Engineer: A glutamine on a helix stands out at this site, a polar side chain beside a hydrophobic patch. The target is the addiction module toxin RelE from Bacteroidales, and the binder is a nanobody, numbered sequentially rather than by an antibody scheme.

Target: MISFKTISSFRSRLSSLLSVRRKVYVNVENEIKREFAGKPIEQIRQNNDMILLEGDLIIIKLRLPDKKQHLSRKDGYRLIYLVSKTDEIVVFLDIYPKNGPLQQLDIADAELKFLVKQFIDEAQLDILEDYLL

Starting nanobody: EVQLVESGGGVVQPGRSLRLSCAASGFTISSYWMHWVRQAPGKGLEWIGNIFLMDIPSYNPSLKSLVTISRDDSTNTLYLQMNSLRAEDTAIYYCARSGSIIHPLGGFGYWGKGTLVTVSS

The two are predicted to dock like this:
Amino acid sequence: MISFKTISSFRSRLSSLLSVRRKVYVNVENEIKREFAGKPIEQIRQNNDMILLEGDLIIIKLRLPDKKQHLSRKDGYRLIYLVSKTDEIVVFLDIYPKNGPLQQLDIADAELKFLVKQFIDEAQLDILEDYLL
Amino acid sequence: EVQLVESGGGVVQPGRSLRLSCAASGFTISSYWMHWVRQAPGKGLEWIGNIFLMDIPSYNPSLKSLVTISRDDSTNTLYLQMNSLRAEDTAIYYCARSGSIIHPLGGFGYWGKGTLVTVSS
């Protein structure tokens, strides 16, 4: 069974998306659930937009649609996550929209390094939180 | 089978430097938290530090200025560089792998047999 965890940046960004007036991003969690719930680790580990590979570990930037807003995968969200096939673990690192009031065009290398460092710190402090699918 | 084999220990004079190696087999070293731990005579285990993703090390604050942890993914080998060695650095030095990528300090599932470092004039 795959364990899903989160770091603080993911949780903060998700909270910001859900708090936007007019509920622009209300479907974001449904889009995440659709992509991960009931899927085998091999499908989740597929590297269409792989950012980092170190042995069994892979960090992926995944394109998500927003079907409620009629946005394709190009225009919806980017979800950054880490996968370990051996441990059957997924760690969500960040989520950002490509459109709307909180839009972000891409993720800079420094931002990615910060997310990885946050994961390193939070794993050692034993403060990663579960994400329920 | 997972194996960890430390080497590079021996007798060294105070003030000198020493590099220890840990050859890993049965797994890819970059996929896991890898640690160095030592045990001085008559004392408990002392965590030195670890290394994981993007070659980012973490260190025991009391040892941070004296050690450097690195790895070479092409040889599947973990390293510990120790500088300005003192008599109190005499210990058996172990490399270890965490049992989990999300609980790196929650238990070490695999250990080497250790390599002895004796700092003596």

How do they meet?

Analyst: Every structure and binding outcome here comes from computational prediction, not measurement. That glutamine, Q124, meets binder W33, N50, S58 and P104. CDR2 covers the target's hydrophobic L57, V116, F119 and I120, CDR1 lies along its acidic E54 and D56, and CDR3 reaches its D87 and D126.

Engineer: The first mutant has S to Y at position 31 in CDR1, plus M to D at 54, I to Y at 56 and S to L at 58 in CDR2. What happens?

Analyst: It is predicted to diminish binding sharply, and no reliable pose emerges. Binder S31 and S58 originally make hydrogen bonds, while M54 and I56 rest against the target helix. Any of these could be disrupted, so no single mutation takes the blame.

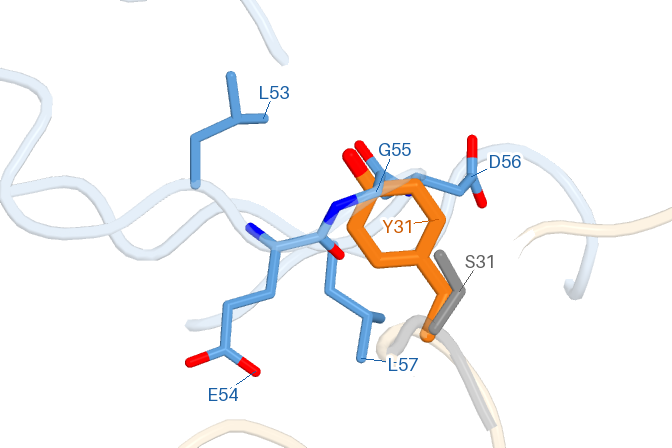
S to Y at position 31, laid onto the earlier pose near target E54, G55 and D56, with the old side chain gray, the new one orange and the target blue. Dashes in these pictures mark polar contacts in a single prediction; the discussion ignores those that don't recur across predictions.

Engineer: What about S to T at position 58 with, in CDR3, I to V at 102, H to R at 103 and L to F at 105?

Analyst: Together they are predicted to boost binding, and this mutant becomes the running best. T58 keeps the hydrogen bond to target Q124, and both it and F105 now pack against that glutamine. V102 adds target F119 to its neighbors, and R103 turns a hydrogen bond with target D126 into a salt bridge. Closer packing and charge pairing plausibly help, though their shares are unresolved.

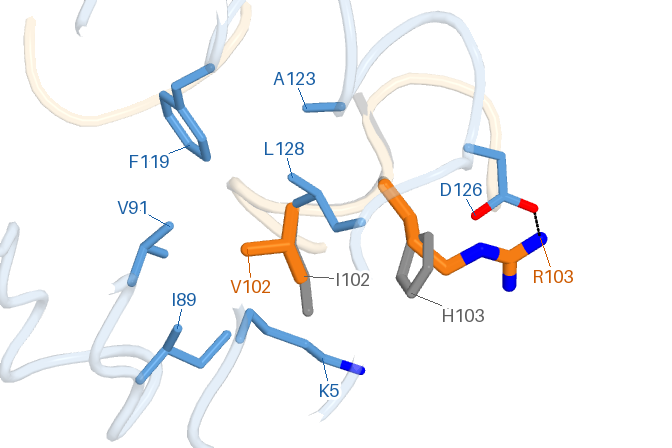
I to V at position 102 and H to R at 103, with target K5, I89, F119, D126 and L128.

Engineer: On that background, take T to A at position 28, N to D at 50, G to T at 99 and I to D at 101.

Analyst: Predicted binding diminishes greatly, leaving no trustworthy pose. The mutations span all three CDRs. In the running best, T28 touches target G55, N50 bonds to target Q124, and G99 and I101 lie by target D87. An aspartate at 101 might repel D87, but that mutation is not isolated.

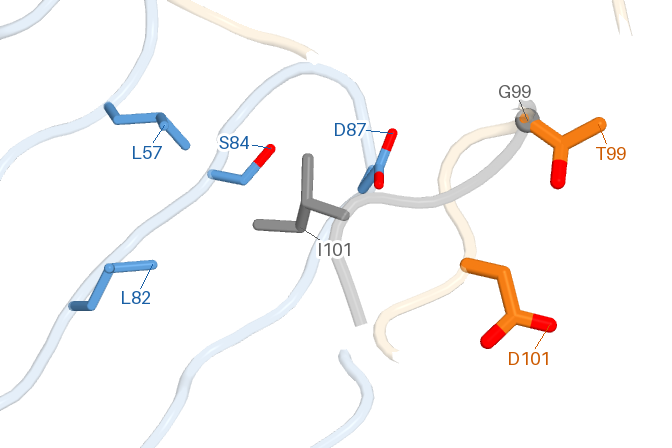
I to D at position 101 and G to T at 99, laid onto the earlier pose near target S84 and D87.

Engineer: And M to L at position 54 alone?

Analyst: Predicted binding is about the same, so methionine stays. Leucine gives up target K113 but still covers V116, suggesting that either hydrophobic side chain serves.

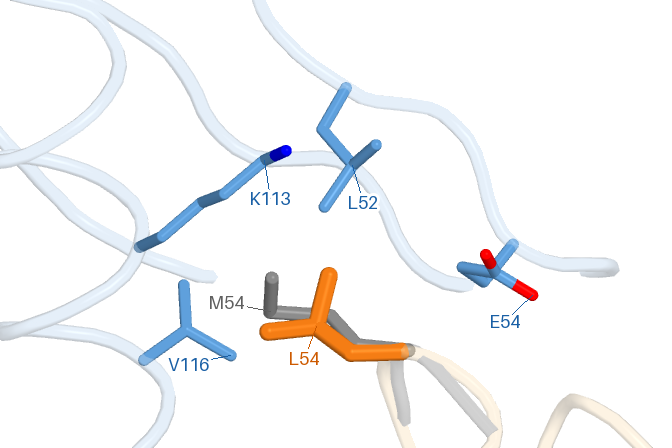
M to L at position 54, with target L52, E54, K113 and V116.

Engineer: How does S to N at position 100, in CDR3, fare?

Analyst: It leaves modelled binding essentially unchanged and is not kept. Serine only grazes target D87 and I89, whereas asparagine settles against them, and binder I101 gains target L57. More contact need not mean a better design.

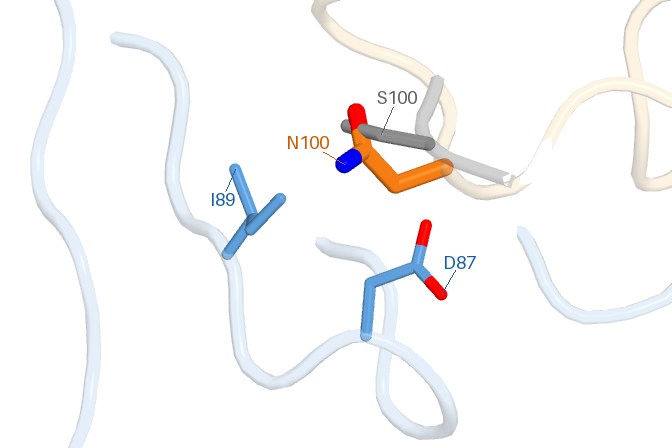
S to N at position 100, with target D87 and I89.

Engineer: Back in CDR1, what does S to H at position 31 do?

Analyst: It is predicted to diminish binding. Serine hydrogen-bonds to the target backbone at E54 and D56. Histidine keeps the D56 bond and leans on target G55 and D56, but loses the E54 bond, perhaps because a ring fits this turn less well.

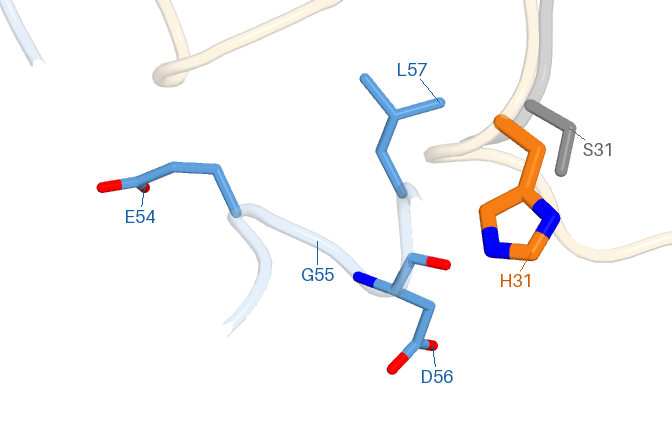
S to H at position 31, with target E54, G55, D56 and L57.

Engineer: And W to N at position 33, in the same loop?

Analyst: Binding is expected to diminish steeply, and the mutant cannot be placed with confidence. Tryptophan lays a broad ring against target I120 and Q124, a surface that a small polar amide probably cannot replace.

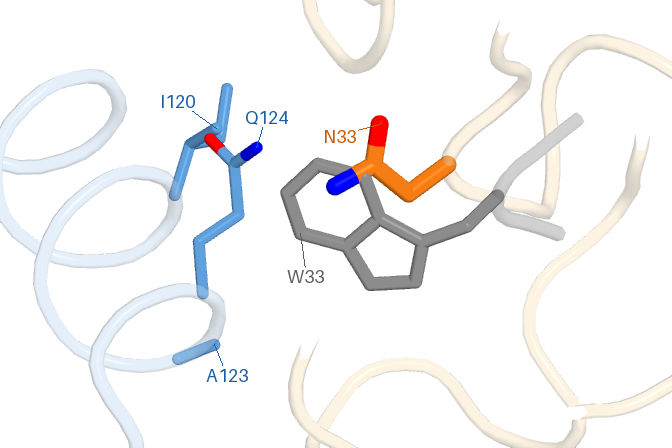
W to N at position 33, with target I120, A123 and Q124.

Engineer: What comes of F to W at position 52, in CDR2?

Analyst: That is predicted to diminish binding severely. Both rings contact target L57 and F119, so the contacts do not explain the loss. The larger indole may fit poorly in a space suited to phenylalanine.

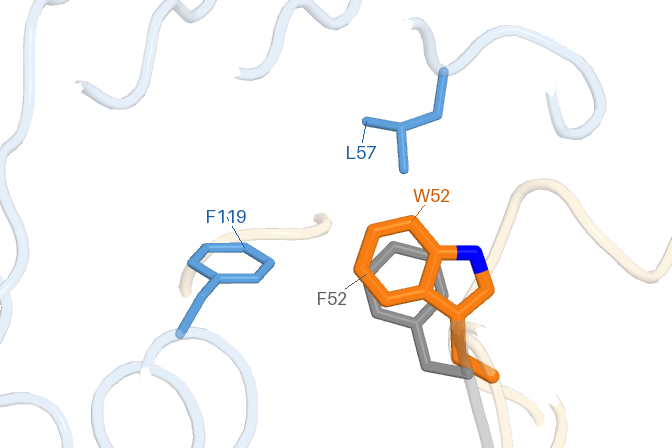
F to W at position 52, with target L57 and F119.

Engineer: Suppose N to D at position 50, in CDR2, comes by itself.

Analyst: Computed binding diminishes, though less than in the earlier combination. The hydrogen bond to target Q124 survives and binder M54 gains a backbone bond to target E54, but binder L53 loses target I120. A charge may be harder to accommodate here than a neutral amide.

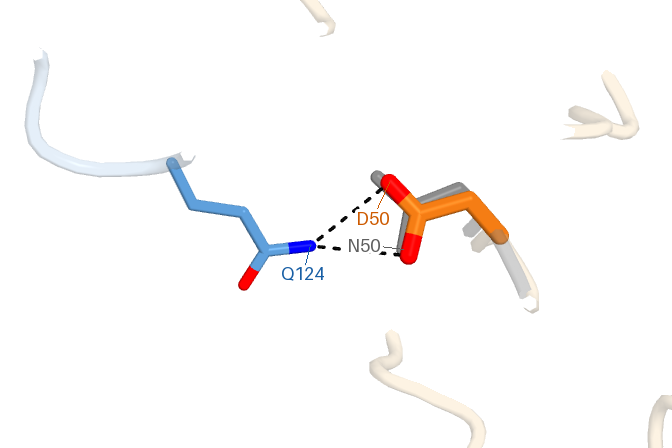
N to D at position 50, with target Q124.

Engineer: What about W to V at position 33?

Analyst: Valine is predicted to diminish binding greatly, with no dependable pose. It is hydrophobic but short and branched, so it probably cannot span target I120 and Q124 as the ring does.

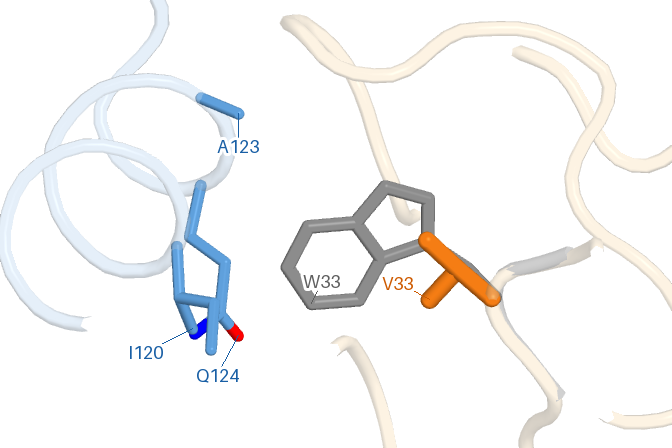
W to V at position 33, laid onto the earlier pose near target I120, A123 and Q124.

Engineer: And S to N at position 31?

Analyst: This diminishes predicted binding. Asparagine touches target D56 and bonds to its backbone, but the bond to target E54 disappears, as does the one between binder N50 and target Q124. Being polar is apparently not enough.

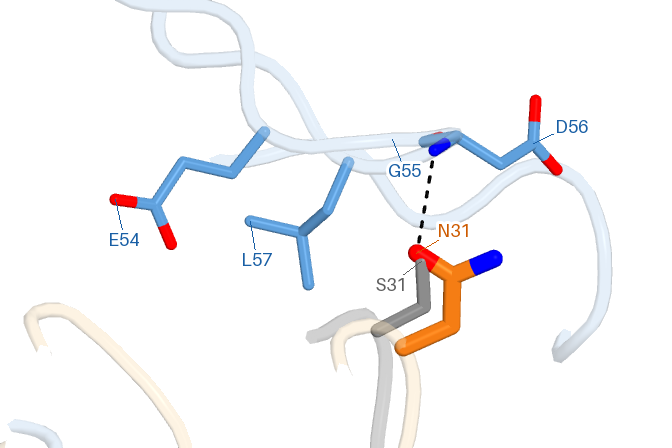
S to N at position 31, with target E54, G55, D56 and L57.

Engineer: How about S to K at position 31?

Analyst: Lysine is also expected to diminish binding. It forms a salt bridge with target D56 but sacrifices serine's bonds to the backbone. Taken with histidine and asparagine, this suggests that small size matters more here than complementary charge.

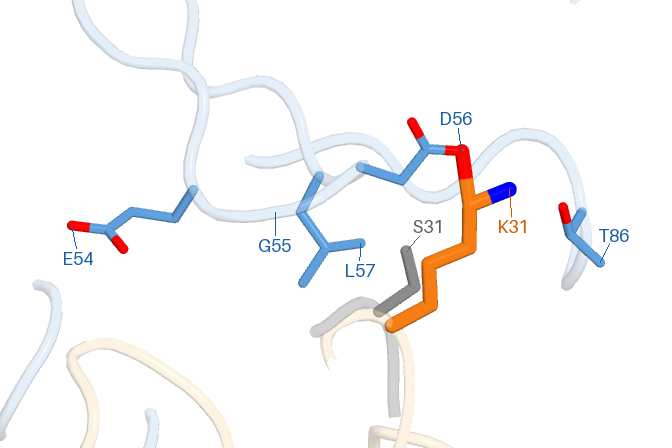
S to K at position 31, with target E54, G55, D56 and T86.

Engineer: What does W to F at position 33 give?

Analyst: It is predicted to boost binding, and F33 joins the running best. The smaller ring still covers target I120 and Q124, while CDR2 readjusts. Binder F52 gains target I120, binder L53 trades target F119 and I120 for L52, and binder M54 makes a backbone bond to target E54. In CDR3, V102 loses target F119. A compact aromatic ring may preserve the packing while letting its neighbors settle.

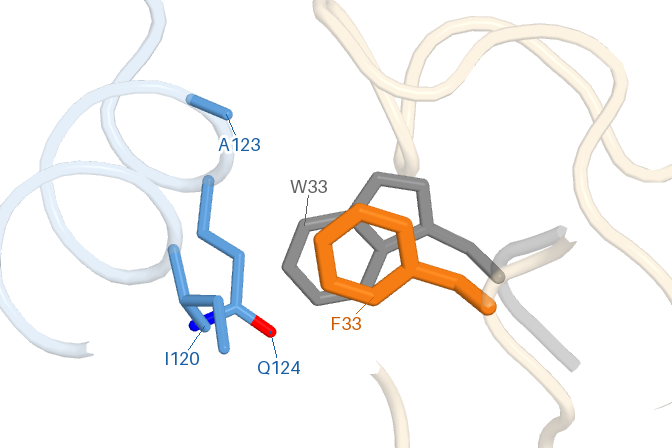
W to F at position 33, with target I120, A123 and Q124.

Engineer: From there, consider S to R at position 30, S to H at 31, F to S at 33 and I to Y at 56.

Analyst: The combination is predicted to diminish binding drastically and yields no credible pose. It replaces the serines bonded to target G55 and D56, the ring on target I120 and Q124, and the isoleucine on target K117 and I120. Earlier mutants make positions 31 and 33 suspects, without settling the cause.

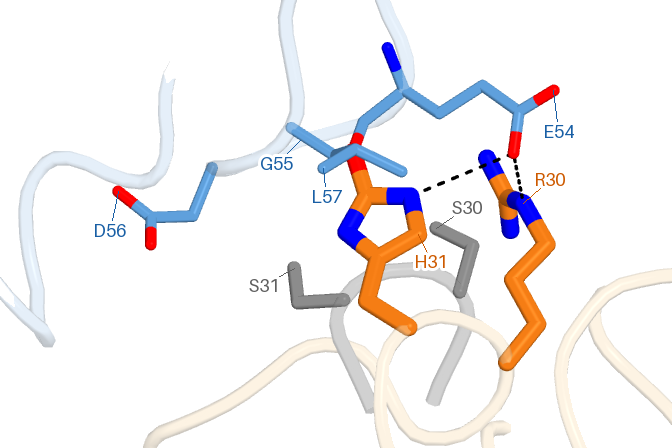
S to H at position 31 and S to R at 30, with target E54, G55, D56 and L57.

Engineer: And D to S at position 55, in CDR2?

Analyst: This boosts predicted binding and is carried into the running best. Aspartate has no lasting contact with the target, and serine merely brushes target E54, so contacts explain little. Removing a negative charge near that glutamate may relieve repulsion.

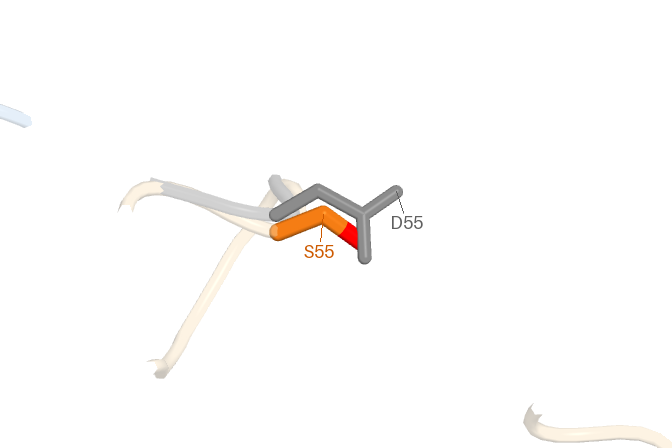
D to S at position 55, with no target residue close enough to be drawn.

Engineer: What follows from S to D at position 30, in CDR1?

Analyst: Modelled binding diminishes sharply. Either residue rests on target E54 and bonds to the backbone of target G55, so the contacts show no cause. The likely problem is a new carboxylate beside the target's acidic E54 and D56.

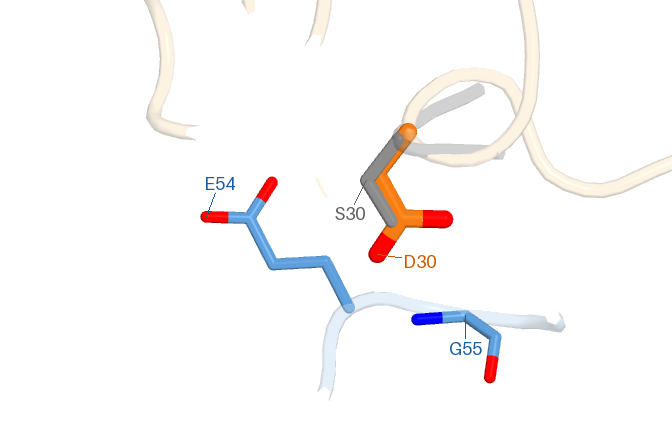
S to D at position 30, with target E54 and G55.

Engineer: Take F to R at position 33, T to S at 58, R to H at 103 and, also in CDR3, G to D at 109.

Analyst: They are predicted to diminish binding heavily. R33 hydrogen-bonds to target Q124 and the I120 backbone in place of ring packing. S58 moves from target Q124 to D121, H103 loses the salt bridge to target D126, and position 109 remains without a stable contact. Binder S30, P104 and F105 also lose interactions, and gains at binder W47, I56 and I101 apparently do not compensate. Losing the ring may matter, but it is not isolated here.

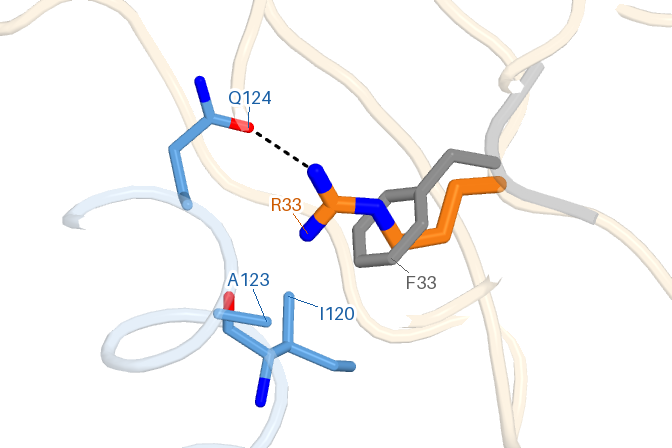
F to R at position 33, with target I120, A123 and Q124.

Engineer: And M to L at position 54, P to A at 57, R to H at 103 and G to D at 109?

Analyst: Predicted binding holds roughly level, so the running best stands. Binder L54 reproduces methionine's contacts, positions 57 in CDR2 and 109 have no persistent ones before or after, and H103 hydrogen-bonds to target D126. The salt bridge therefore seems dispensable, at least in this combination.

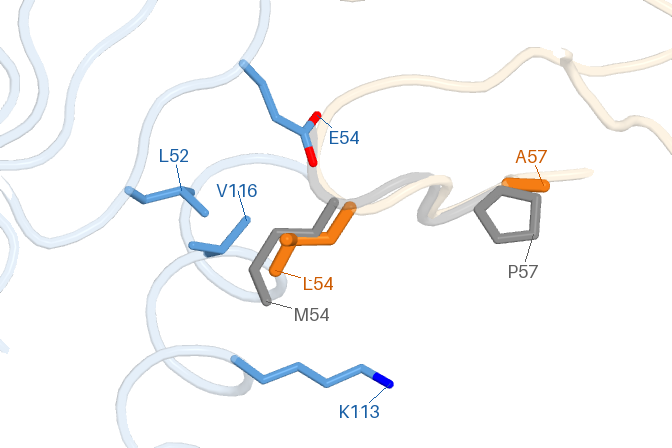
M to L at position 54 and P to A at 57, with target L52, E54, K113 and V116.

Engineer: Which design comes out best overall?

Analyst: The one carrying W to F at position 33, D to S at 55, S to T at 58, I to V at 102, H to R at 103 and L to F at 105. Together these are predicted to boost binding greatly over the start, with a confidently modelled interface.

Final nanobody: EVQLVESGGGVVQPGRSLRLSCAASGFTISSYFMHWVRQAPGKGLEWIGNIFLMSIPTYNPSLKSLVTISRDDSTNTLYLQMNSLRAEDTAIYYCARSGSIVRPFGGFGYWGKGTLVTVSS

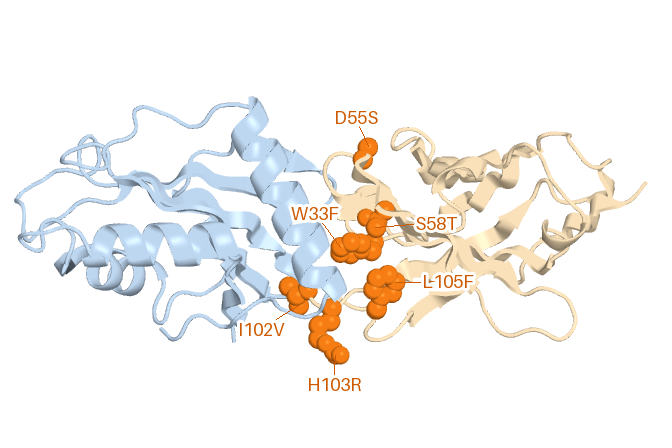
The whole final complex, with the target pale blue, the binder pale orange and the side chains that differ from the start as orange spheres.

Engineer: So what does this target want from a binder?

Analyst: The predictions favor a closely fitted hydrophobic center: phenylalanine at 33 against target I120 and Q124, and phenylalanine at 52 against target L57, F119 and I120. Binder L53, I56 and either methionine or leucine at 54 extend that surface. Around target Q124, the best design has neutral hydrogen-bonding residues at 50 and 58, with P104 and F105 alongside. Its I101 and V102 add hydrophobic packing, and arginine or histidine at 103 can engage target D126.

Near the target's acidic E54 and D56, the predictions favor serines at 30, 31 and 55, with framework R71 pairing with E54. They disfavor aspartate at 30, 50 or 55, larger side chains at 31, tryptophan at 52, and giving up the aromatic ring at 33.